Target, an Nmd3 N-terminal domain-containing protein from Nanoarchaeota (possibly a single domain of it): MKRTCPSCGREVNKLYNGLCYKCYKKTKSPIEEIKKVYICRYCSRIRYKNKWVDSVNGKYIAKYIICNNCKGYIKKYNLILQFRNIDITIKDLLSNLIKNNKDIVKKIDYKDDNNFDIYLYVKKGALNKYIRLLKAYGKIKITRKLYGYNKNNGRKVYITTILTYNL

Starting design, a 67-residue minibinder: MSEERRQEILRRADEVIEDMEEDIRREAKENGLSEEEVYSTYDIGFAIGLTKALARAKIEKEERESQ

Folding the sequences together gives this model.
């Protein structure tokens, strides 16, 4: 019995998800085809068949990479929390917190028990949260320094330092 | 230190945390994301933990200084 494709009107012997094979292929990747893509873990841009694309239809297997644009940021931190004159009893609390958050804490520079720096890479909106947080507990001083340039677009890259003292 | 002072420090920490959670709700609404996606993706857990640690440190410091 011949069937009519509702999308194109072609008469066919078999339908695939209600469509002829030609129309079925147009709506998405074949069910048995699994696409291989690369996704930047920081900006979420997708690379498929050596092209950067906005989206990929159908099922895919992703390999996570760092695109050239983001490579300039991932090796570096963009926020330094400097703590000066801090109470020694907080040290154990911070140690456990840092152990549980190693994916965002890039390094810690312990000057001594009461003075240390925490190096973070944070997304754009998180800076204001740290400013509010630290202002509630102590005096802060904020500085920004030019760190370098993004090699892909030439834009300046800044590092923000929040000095918190007399905690 | 007085219990009233201790509760003031804890209440202030709760206010800071509530303010961060309000920002999460606003960001989720503005970007069409779930609150869970915003909350779990970034350093919000670290920021909340740091807020709690700073509050405890402030309480312990003031208790020592009041002796």
């Amino acid at each position: 019995m011949k069937r009519t494709c509702p999308s194109c009107g072609r008469e066919v012997n078999k339908l695939y998800n209600g469509l002829c094979y030609k129309c079925y292929k147009k709506t998405k990747s074949p069910i048995e085809e699994i696409k291989k893509v690369y996704i930047c873990r920081y900006c979420s841009r997708i690379r498929y068949k050596n092209k950067w694309v906005d989206s990929v239809n159908g099922k895919y297997i992703a390999k996570y990479i760092i695109c050239n644009n983001c490579k300039g940021y991932i090796k570096k931190y963009n926020l330094i929390l400097q703590f000066r004159n801090i109470d020694i009893t907080i040290k154990d609390l911070l140690s456990n917190l840092i152990k549980n958050n190693k994916d965002i804490v890039k390094k810690i520079d312990y000057k001594d028990d009461n003075n240390f720096d925490i190096y973070l890479y944070v997304k754009k909106g998180a800076l204001n949260k740290y400013i509010r947080l630290l202002k509630a507990y102590g005096k802060i001083k904020i500085t920004r320094k030019l760190y370098g340039y993004n090699k892909n677009n030439g834009r300046k890259v800044y590092i923000t330092t929040i000095l918190t003292y007399n905690l | 230190m007085s219990e009233e002072r201790r509760q003031e420090i804890l209440r202030r920490a709760d206010e800071v945390i509530e303010d961060m959670e309000e920002d999460i709700r606003r960001e989720a609404k503005e970007n069409g994301l779930s609150e869970e996606e915003v909350y779990s993706t970034y350093d919000i857990g670290f920021a909340i933990g740091l807020t709690k640690a700073l509050a405890r440190a402030k309480i312990e410091k003031e208790e020592r200084e009041s002796q």

The site comprised two helical stretches of the target, Thr89 to Ile98 and Gly125 to Tyr137, with adjoining strands and loops. It combined aliphatic and aromatic side chains with the charged Asp87, Lys129 and Arg132. The binder engaged it mainly through helix 3, with helix 1 alongside. All structures and binding changes were computed rather than measured, reflecting how a predictive model rated each variant's interface. Each candidate carried one or more binder substitutions and was compared with the working design, the best variant up to that point.

## Candidate 1: Ala57→Leu

Ala57→Leu, in helix 3, was predicted to improve binding. Alanine had touched only target Ile90, whereas leucine also reached target Asp87, Thr89 and Leu93. The larger nonpolar side chain probably covered surface at the start of the target helix that a methyl group could not. The substitution was carried forward.

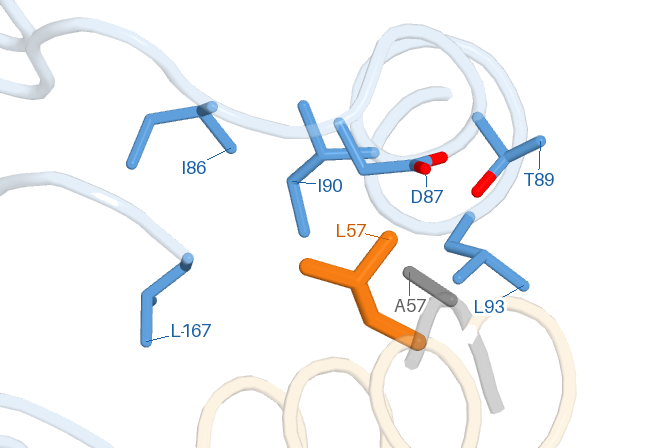
Binder Ala57→Leu near target Asp87, Thr89, Ile90 and Leu93, with the old side chain in gray, the new one in orange and target residues in blue. Throughout, dashed lines are the polar contacts of just the one model drawn; only those that persist from model to model count as bonds in the text.

## Candidate 2: Ile44→Tyr

Ile44→Tyr, at the start of helix 3, was expected to enhance affinity greatly. In the working design, isoleucine had no consistent partner on the target. Tyrosine lay against target Lys129, whose long, positively charged side chain is a plausible match for an aromatic ring. Helix 1 contacts also shifted: binder Ile9 and Arg12 engaged target Tyr137, while binder Met20 lost target Leu133 and binder Asp23 lost a salt bridge to target Lys129. Tyr44 joined Leu57 in the working design.

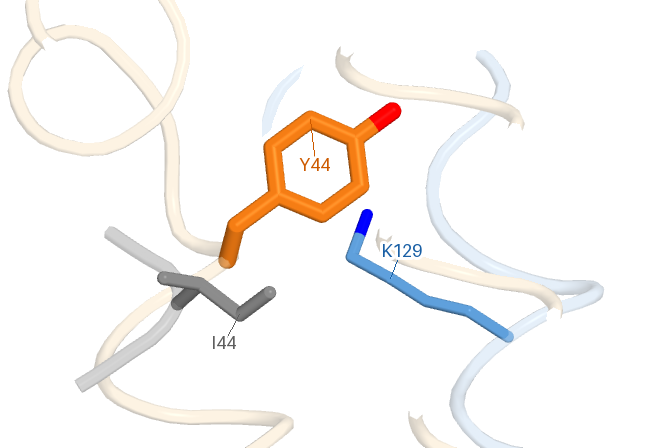
Binder Ile44→Tyr beside target Lys129.

## Candidate 3: Lys58→Trp

Lys58→Trp, in helix 3, was computed to be strongly unfavorable. Both side chains rested against target Tyr137, but with tryptophan present, binder Ile9 and Arg12 lost their contacts with that residue. The bulky indole may have crowded helix 1 away from the tyrosine, where a flexible lysine left room. Lys58 was retained.

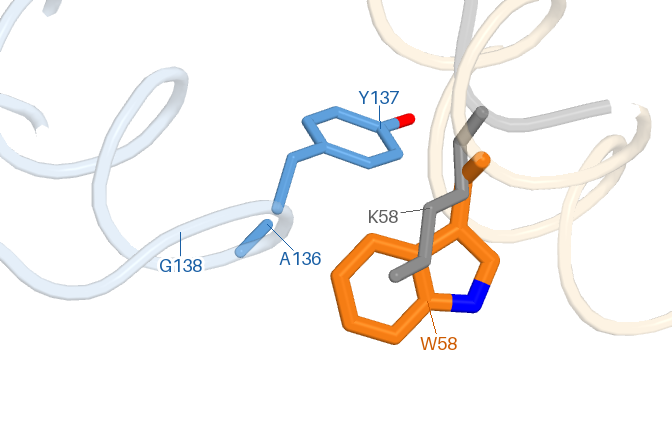
Binder Lys58→Trp with target Ala136, Tyr137 and Gly138.

## Candidate 4: Arg56→Glu

The helix 3 substitution Arg56→Glu left predicted binding essentially unchanged. Glutamate leaned on target Leu93 as arginine had, suggesting that this contact relied on the methylene groups common to both and not on the sign of the charge. Peripheral changes, including the loss of binder Glu37's contact with target Tyr64, had no evident net effect. The substitution was not adopted.

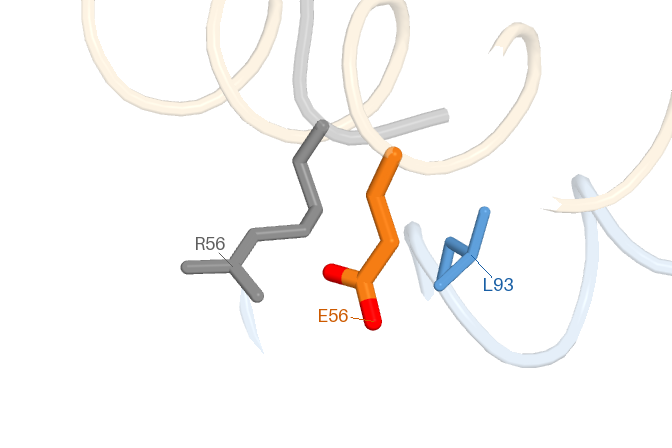
Binder Arg56→Glu next to target Leu93.

## Candidate 5: Ile9→Ala

In helix 1, Ile9→Ala was predicted to diminish binding sharply. The backbone hydrogen bond to target Tyr137 survived, but the packing against that residue did not, so the loss of nonpolar bulk was a likely cause. Binder Glu37, Thr41 and Tyr42 also lost contacts with target Tyr64, Arg41 and Ser44, respectively, hinting at a wider shift. The working design kept Ile9.

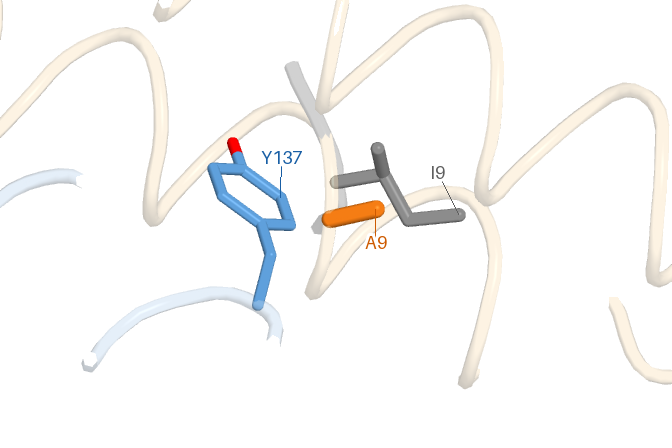
Binder Ile9→Ala beside target Tyr137.

## Candidate 6: Thr41→Met

Thr41→Met, in helix 2, was computed to be about neutral. Threonine had contacted target Arg41 and Tyr64, and methionine kept only the latter. These residues lay outside the main site, which may explain the tolerance. Threonine stayed in place.

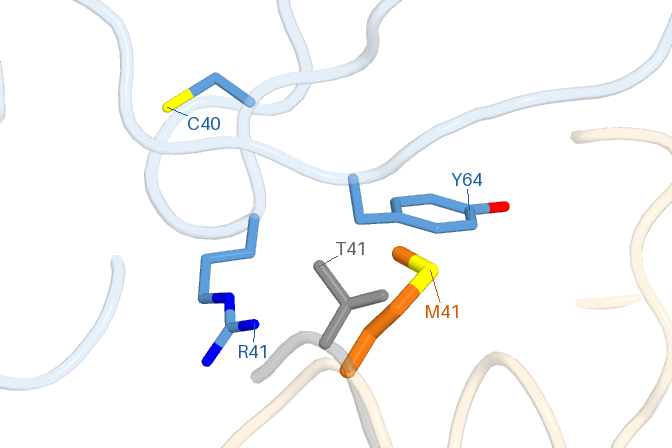
Binder Thr41→Met with target Cys40, Arg41 and Tyr64.

## Candidate 7: Leu50→Val

Leu50→Val, in helix 3, was predicted to destabilize the complex markedly. Leucine had spanned target Tyr130 and Leu133, but valine reached only Leu133, and binder Ile9 and Arg12 no longer packed against target Tyr137. Being shorter and less suited to a helix, the β-branched valine probably left this hydrophobic patch underfilled. The candidate was set aside.

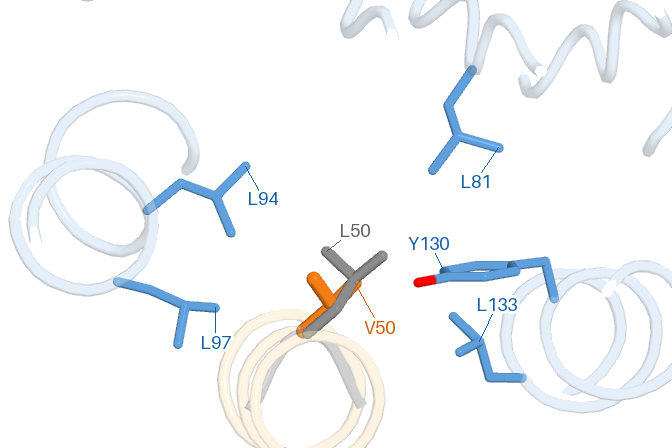
Binder Leu50→Val among target Leu81, Leu94, Leu97, Tyr130 and Leu133.

## Candidate 8: Arg56→Leu

Arg56→Leu, in helix 3, was expected to reduce affinity. Leucine only grazed target Leu93, against which both arginine and glutamate had packed. A flexible side chain with a polar tip may suit this position better than a branched hydrophobic one, even though the target partner is nonpolar. Arg56 remained in the working design.

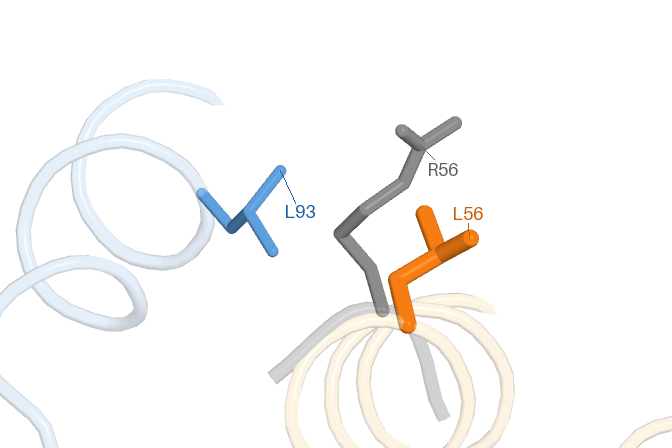
Binder Arg56→Leu next to target Leu93.

## Candidate 9: Asp19→Asn

Predicted affinity was about the same after Asp19→Asn, in helix 1. Aspartate had lain against target Arg132 and formed a salt bridge with it, whereas the neutral asparagine made only marginal contact. Surface salt bridges often contribute little because water competes for both charges, and that may have applied here. The working design did not change.

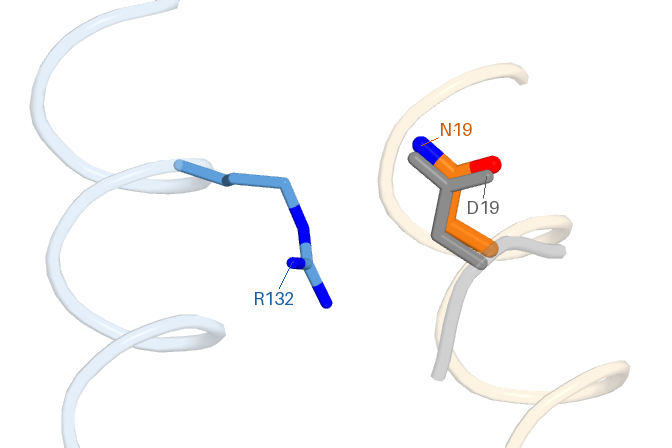
Binder Asp19→Asn beside target Arg132.

## Candidate 10: Phe46→Met and Gly49→Pro

Together, the helix 3 substitutions Phe46→Met and Gly49→Pro were predicted to impair binding severely. Phenylalanine had occupied a pocket formed by target Leu97, Asn101, Val105, Leu120 and Tyr130. Methionine engaged only Asn101, through packing and a backbone hydrogen bond. Proline, like glycine, scarcely met target Leu97, but it lacks the amide hydrogen used in helical hydrogen bonding. A vacated pocket, a strained helix or both could have been responsible, and neither substitution was kept.

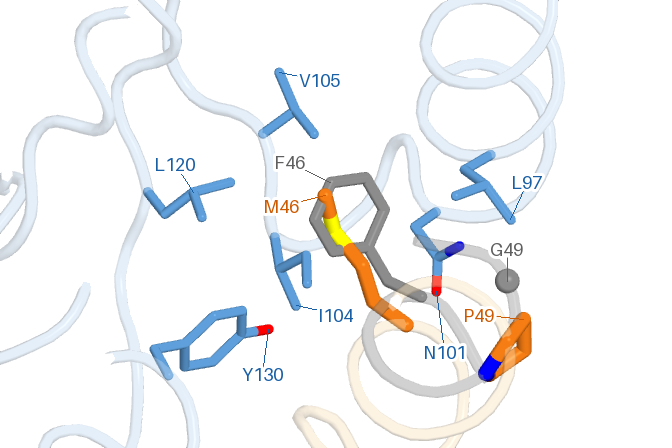
Binder Phe46→Met and Gly49→Pro with target Leu97, Asn101, Val105, Leu120 and Tyr130.

## Candidate 11: Lys61→His

Lys61→His, late in helix 3, was computed to be unfavorable. Lysine had rested on the target's terminal Leu167, which histidine hardly reached. Among other changes, binder Arg12 lost target Tyr137, and binder Tyr42 exchanged a hydrogen bond with target Ser44 for one with target Tyr64. The contacts did not single out a cause. Lysine was retained.

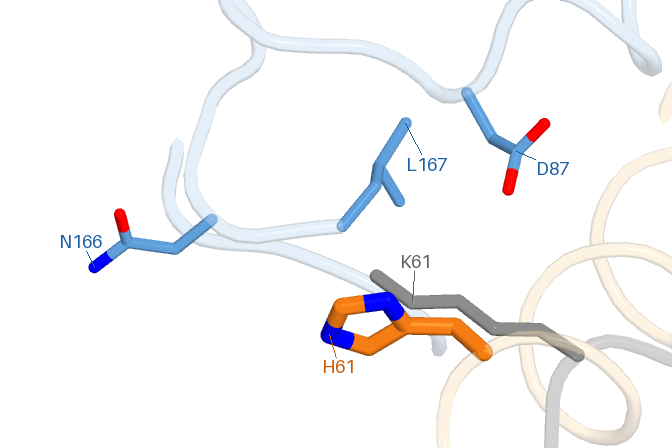
Binder Lys61→His near target Asp87, Asn166 and Leu167.

## Candidate 12: Phe46→Thr

Phe46→Thr, in helix 3, was expected to reduce affinity drastically. The variant could not be placed reliably on the target, so its contacts were unknown. A small, polar threonine presumably could not replace the phenyl ring among target Leu97, Val105, Leu120 and Tyr130. As a lone substitution, it indicated that position 46 mattered in its own right. It was discarded.

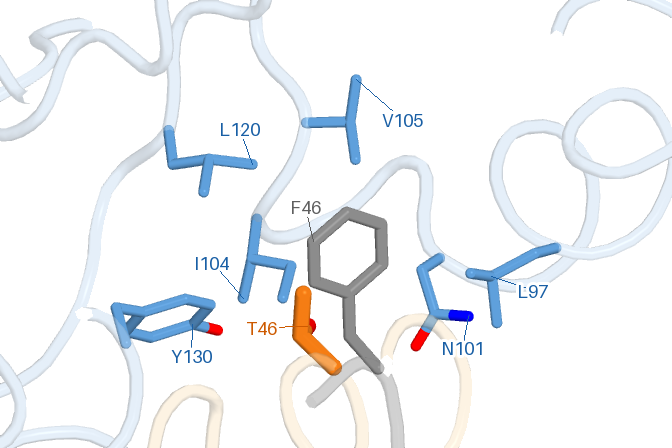
Binder Phe46→Thr, superimposed on the working design's pose, with target Leu97, Asn101, Val105, Leu120 and Tyr130.

## Candidate 13: Asp43→Ser

In the loop before helix 3, Asp43→Ser was predicted to diminish binding. Aspartate had formed a salt bridge with target Lys129 and a hydrogen bond with target Tyr130, while sitting against target Ile104, Val122 and Tyr130. Serine kept only the Val122 contact. Binder Asp19 and Asp23 gained salt bridges to target Lys129, but these apparently did not make up the difference. Serine was not carried forward.

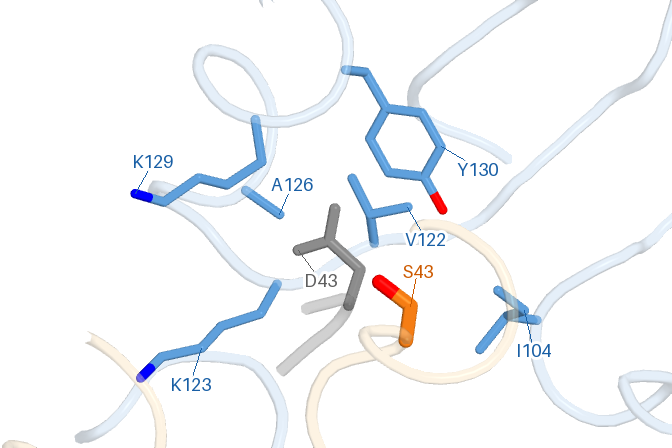
Binder Asp43→Ser with target Ile104, Val122, Lys129 and Tyr130.

## Candidate 14: Val16→Ile and Phe46→Val

Combining Val16→Ile in helix 1 with Phe46→Val in helix 3 was computed to be highly unfavorable. Ile16 preserved the contact with target Leu133 and added target Arg132. Val46, however, touched only Asn101 of the target pocket, and binder Ile9 and Arg12 lost their packing against target Tyr137. The missing ring was the likelier cause, given the other position 46 variants, although this candidate did not separate the substitutions. The pair was rejected.

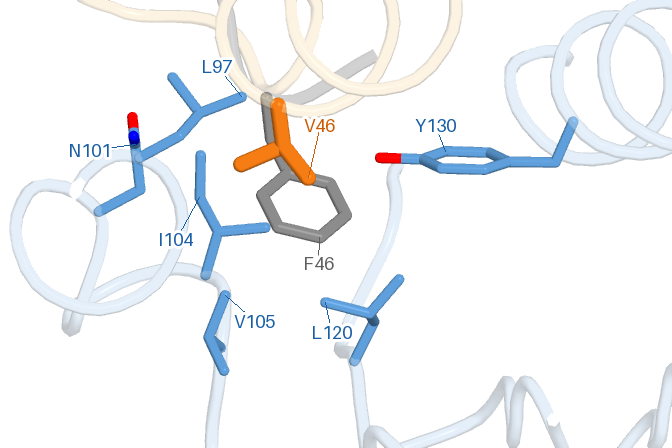
Binder Phe46→Val with target Leu97, Asn101, Val105, Leu120 and Tyr130.

## Candidate 15: Val16→Ile and Asp43→Gly

Combining Val16→Ile in helix 1 with Asp43→Gly in the loop was predicted to boost binding. Isoleucine lay against target Leu133, as valine had. Glycine gave up the aspartate's side-chain contacts and hydrogen-bonded to target Tyr130 through its backbone. Binder Asp19 and Asp23 formed salt bridges with target Lys129, while binder Ile9 lost target Tyr137 and binder Arg12 lost a hydrogen bond to the backbone of target Ala136.

The same salt bridges had appeared with Ser43, so they were unlikely to explain the gain alone. Glycine may have let the loop approach the target in a way serine could not, or isoleucine may have fitted more snugly. Neither substitution was tested alone, and both entered the working design.

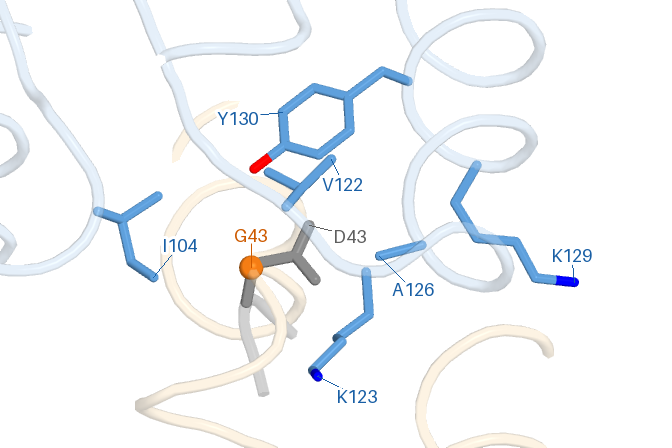
Binder Asp43→Gly with target Ile104, Val122, Lys129 and Tyr130.

## Candidate 16: Lys61→Tyr

Lys61→Tyr, in helix 3, made no appreciable difference to predicted binding. Lysine had packed against target Leu167 and hydrogen-bonded to its backbone. Tyrosine made no persistent target contact, although binder Arg12 gained one with target Ala136. The lysine's contacts thus seemed dispensable in this background, which cautioned against attributing the histidine result to their loss alone. The substitution was not adopted.

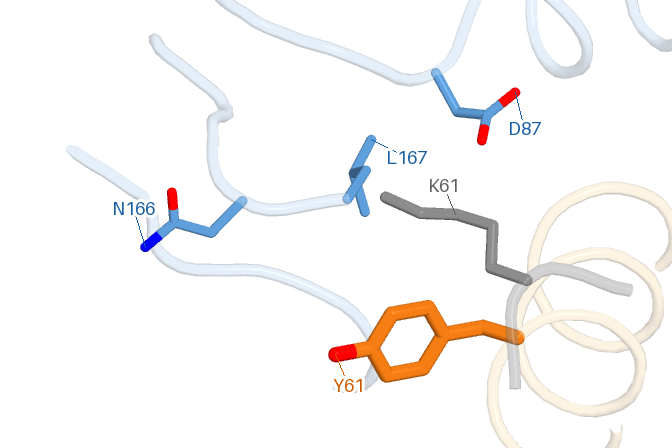
Binder Lys61→Tyr near target Asp87, Asn166 and Leu167.

## Final design and preferences of the site

Candidate 15 was the best design overall, carrying Val16→Ile, Asp43→Gly, Ile44→Tyr and Ala57→Leu. Together these were expected to enhance affinity greatly over the starting design, and the interface was modelled with confidence.

Final sequence: MSEERRQEILRRADEIIEDMEEDIRREAKENGLSEEEVYSTYGYGFAIGLTKALARLKIEKEERESQ

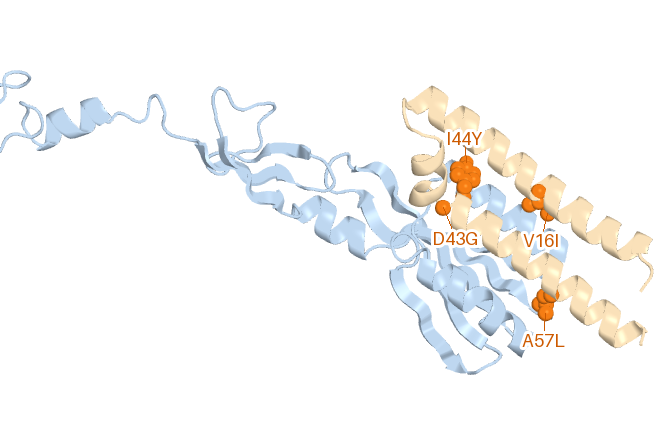
The whole final complex, with the target in pale blue, the binder in pale orange and the side chains that differ from the start as orange spheres.

The predictions favored a binder whose helix 3 presented large hydrophobic side chains. At the center were the ring of Phe46, in the pocket around target Leu97, Val105, Leu120 and Tyr130, and Leu50, across target Tyr130 and Leu133. On either side, they preferred tyrosine at binder position 44, against target Lys129, and leucine at position 57, near target Ile90. Around target Tyr137, they favored a flexible lysine at binder position 58 and isoleucine at position 9, although the final design no longer showed the Ile9 contact. Glycine at loop position 43 was favored in combination with Ile16.

Acidic residues on binder helix 1 complemented target Lys129 and Arg132, though the charge of Asp19 was dispensable when tested. Binder positions 41, 56 and 61 tolerated methionine, glutamate and tyrosine, respectively, without gain. The predictions argued most strongly against smaller side chains at binder positions 9, 46 and 50 and tryptophan at 58, and also against Ser43, Leu56 and His61. Proline within helix 3 remained suspect on chemical grounds but was never tested alone.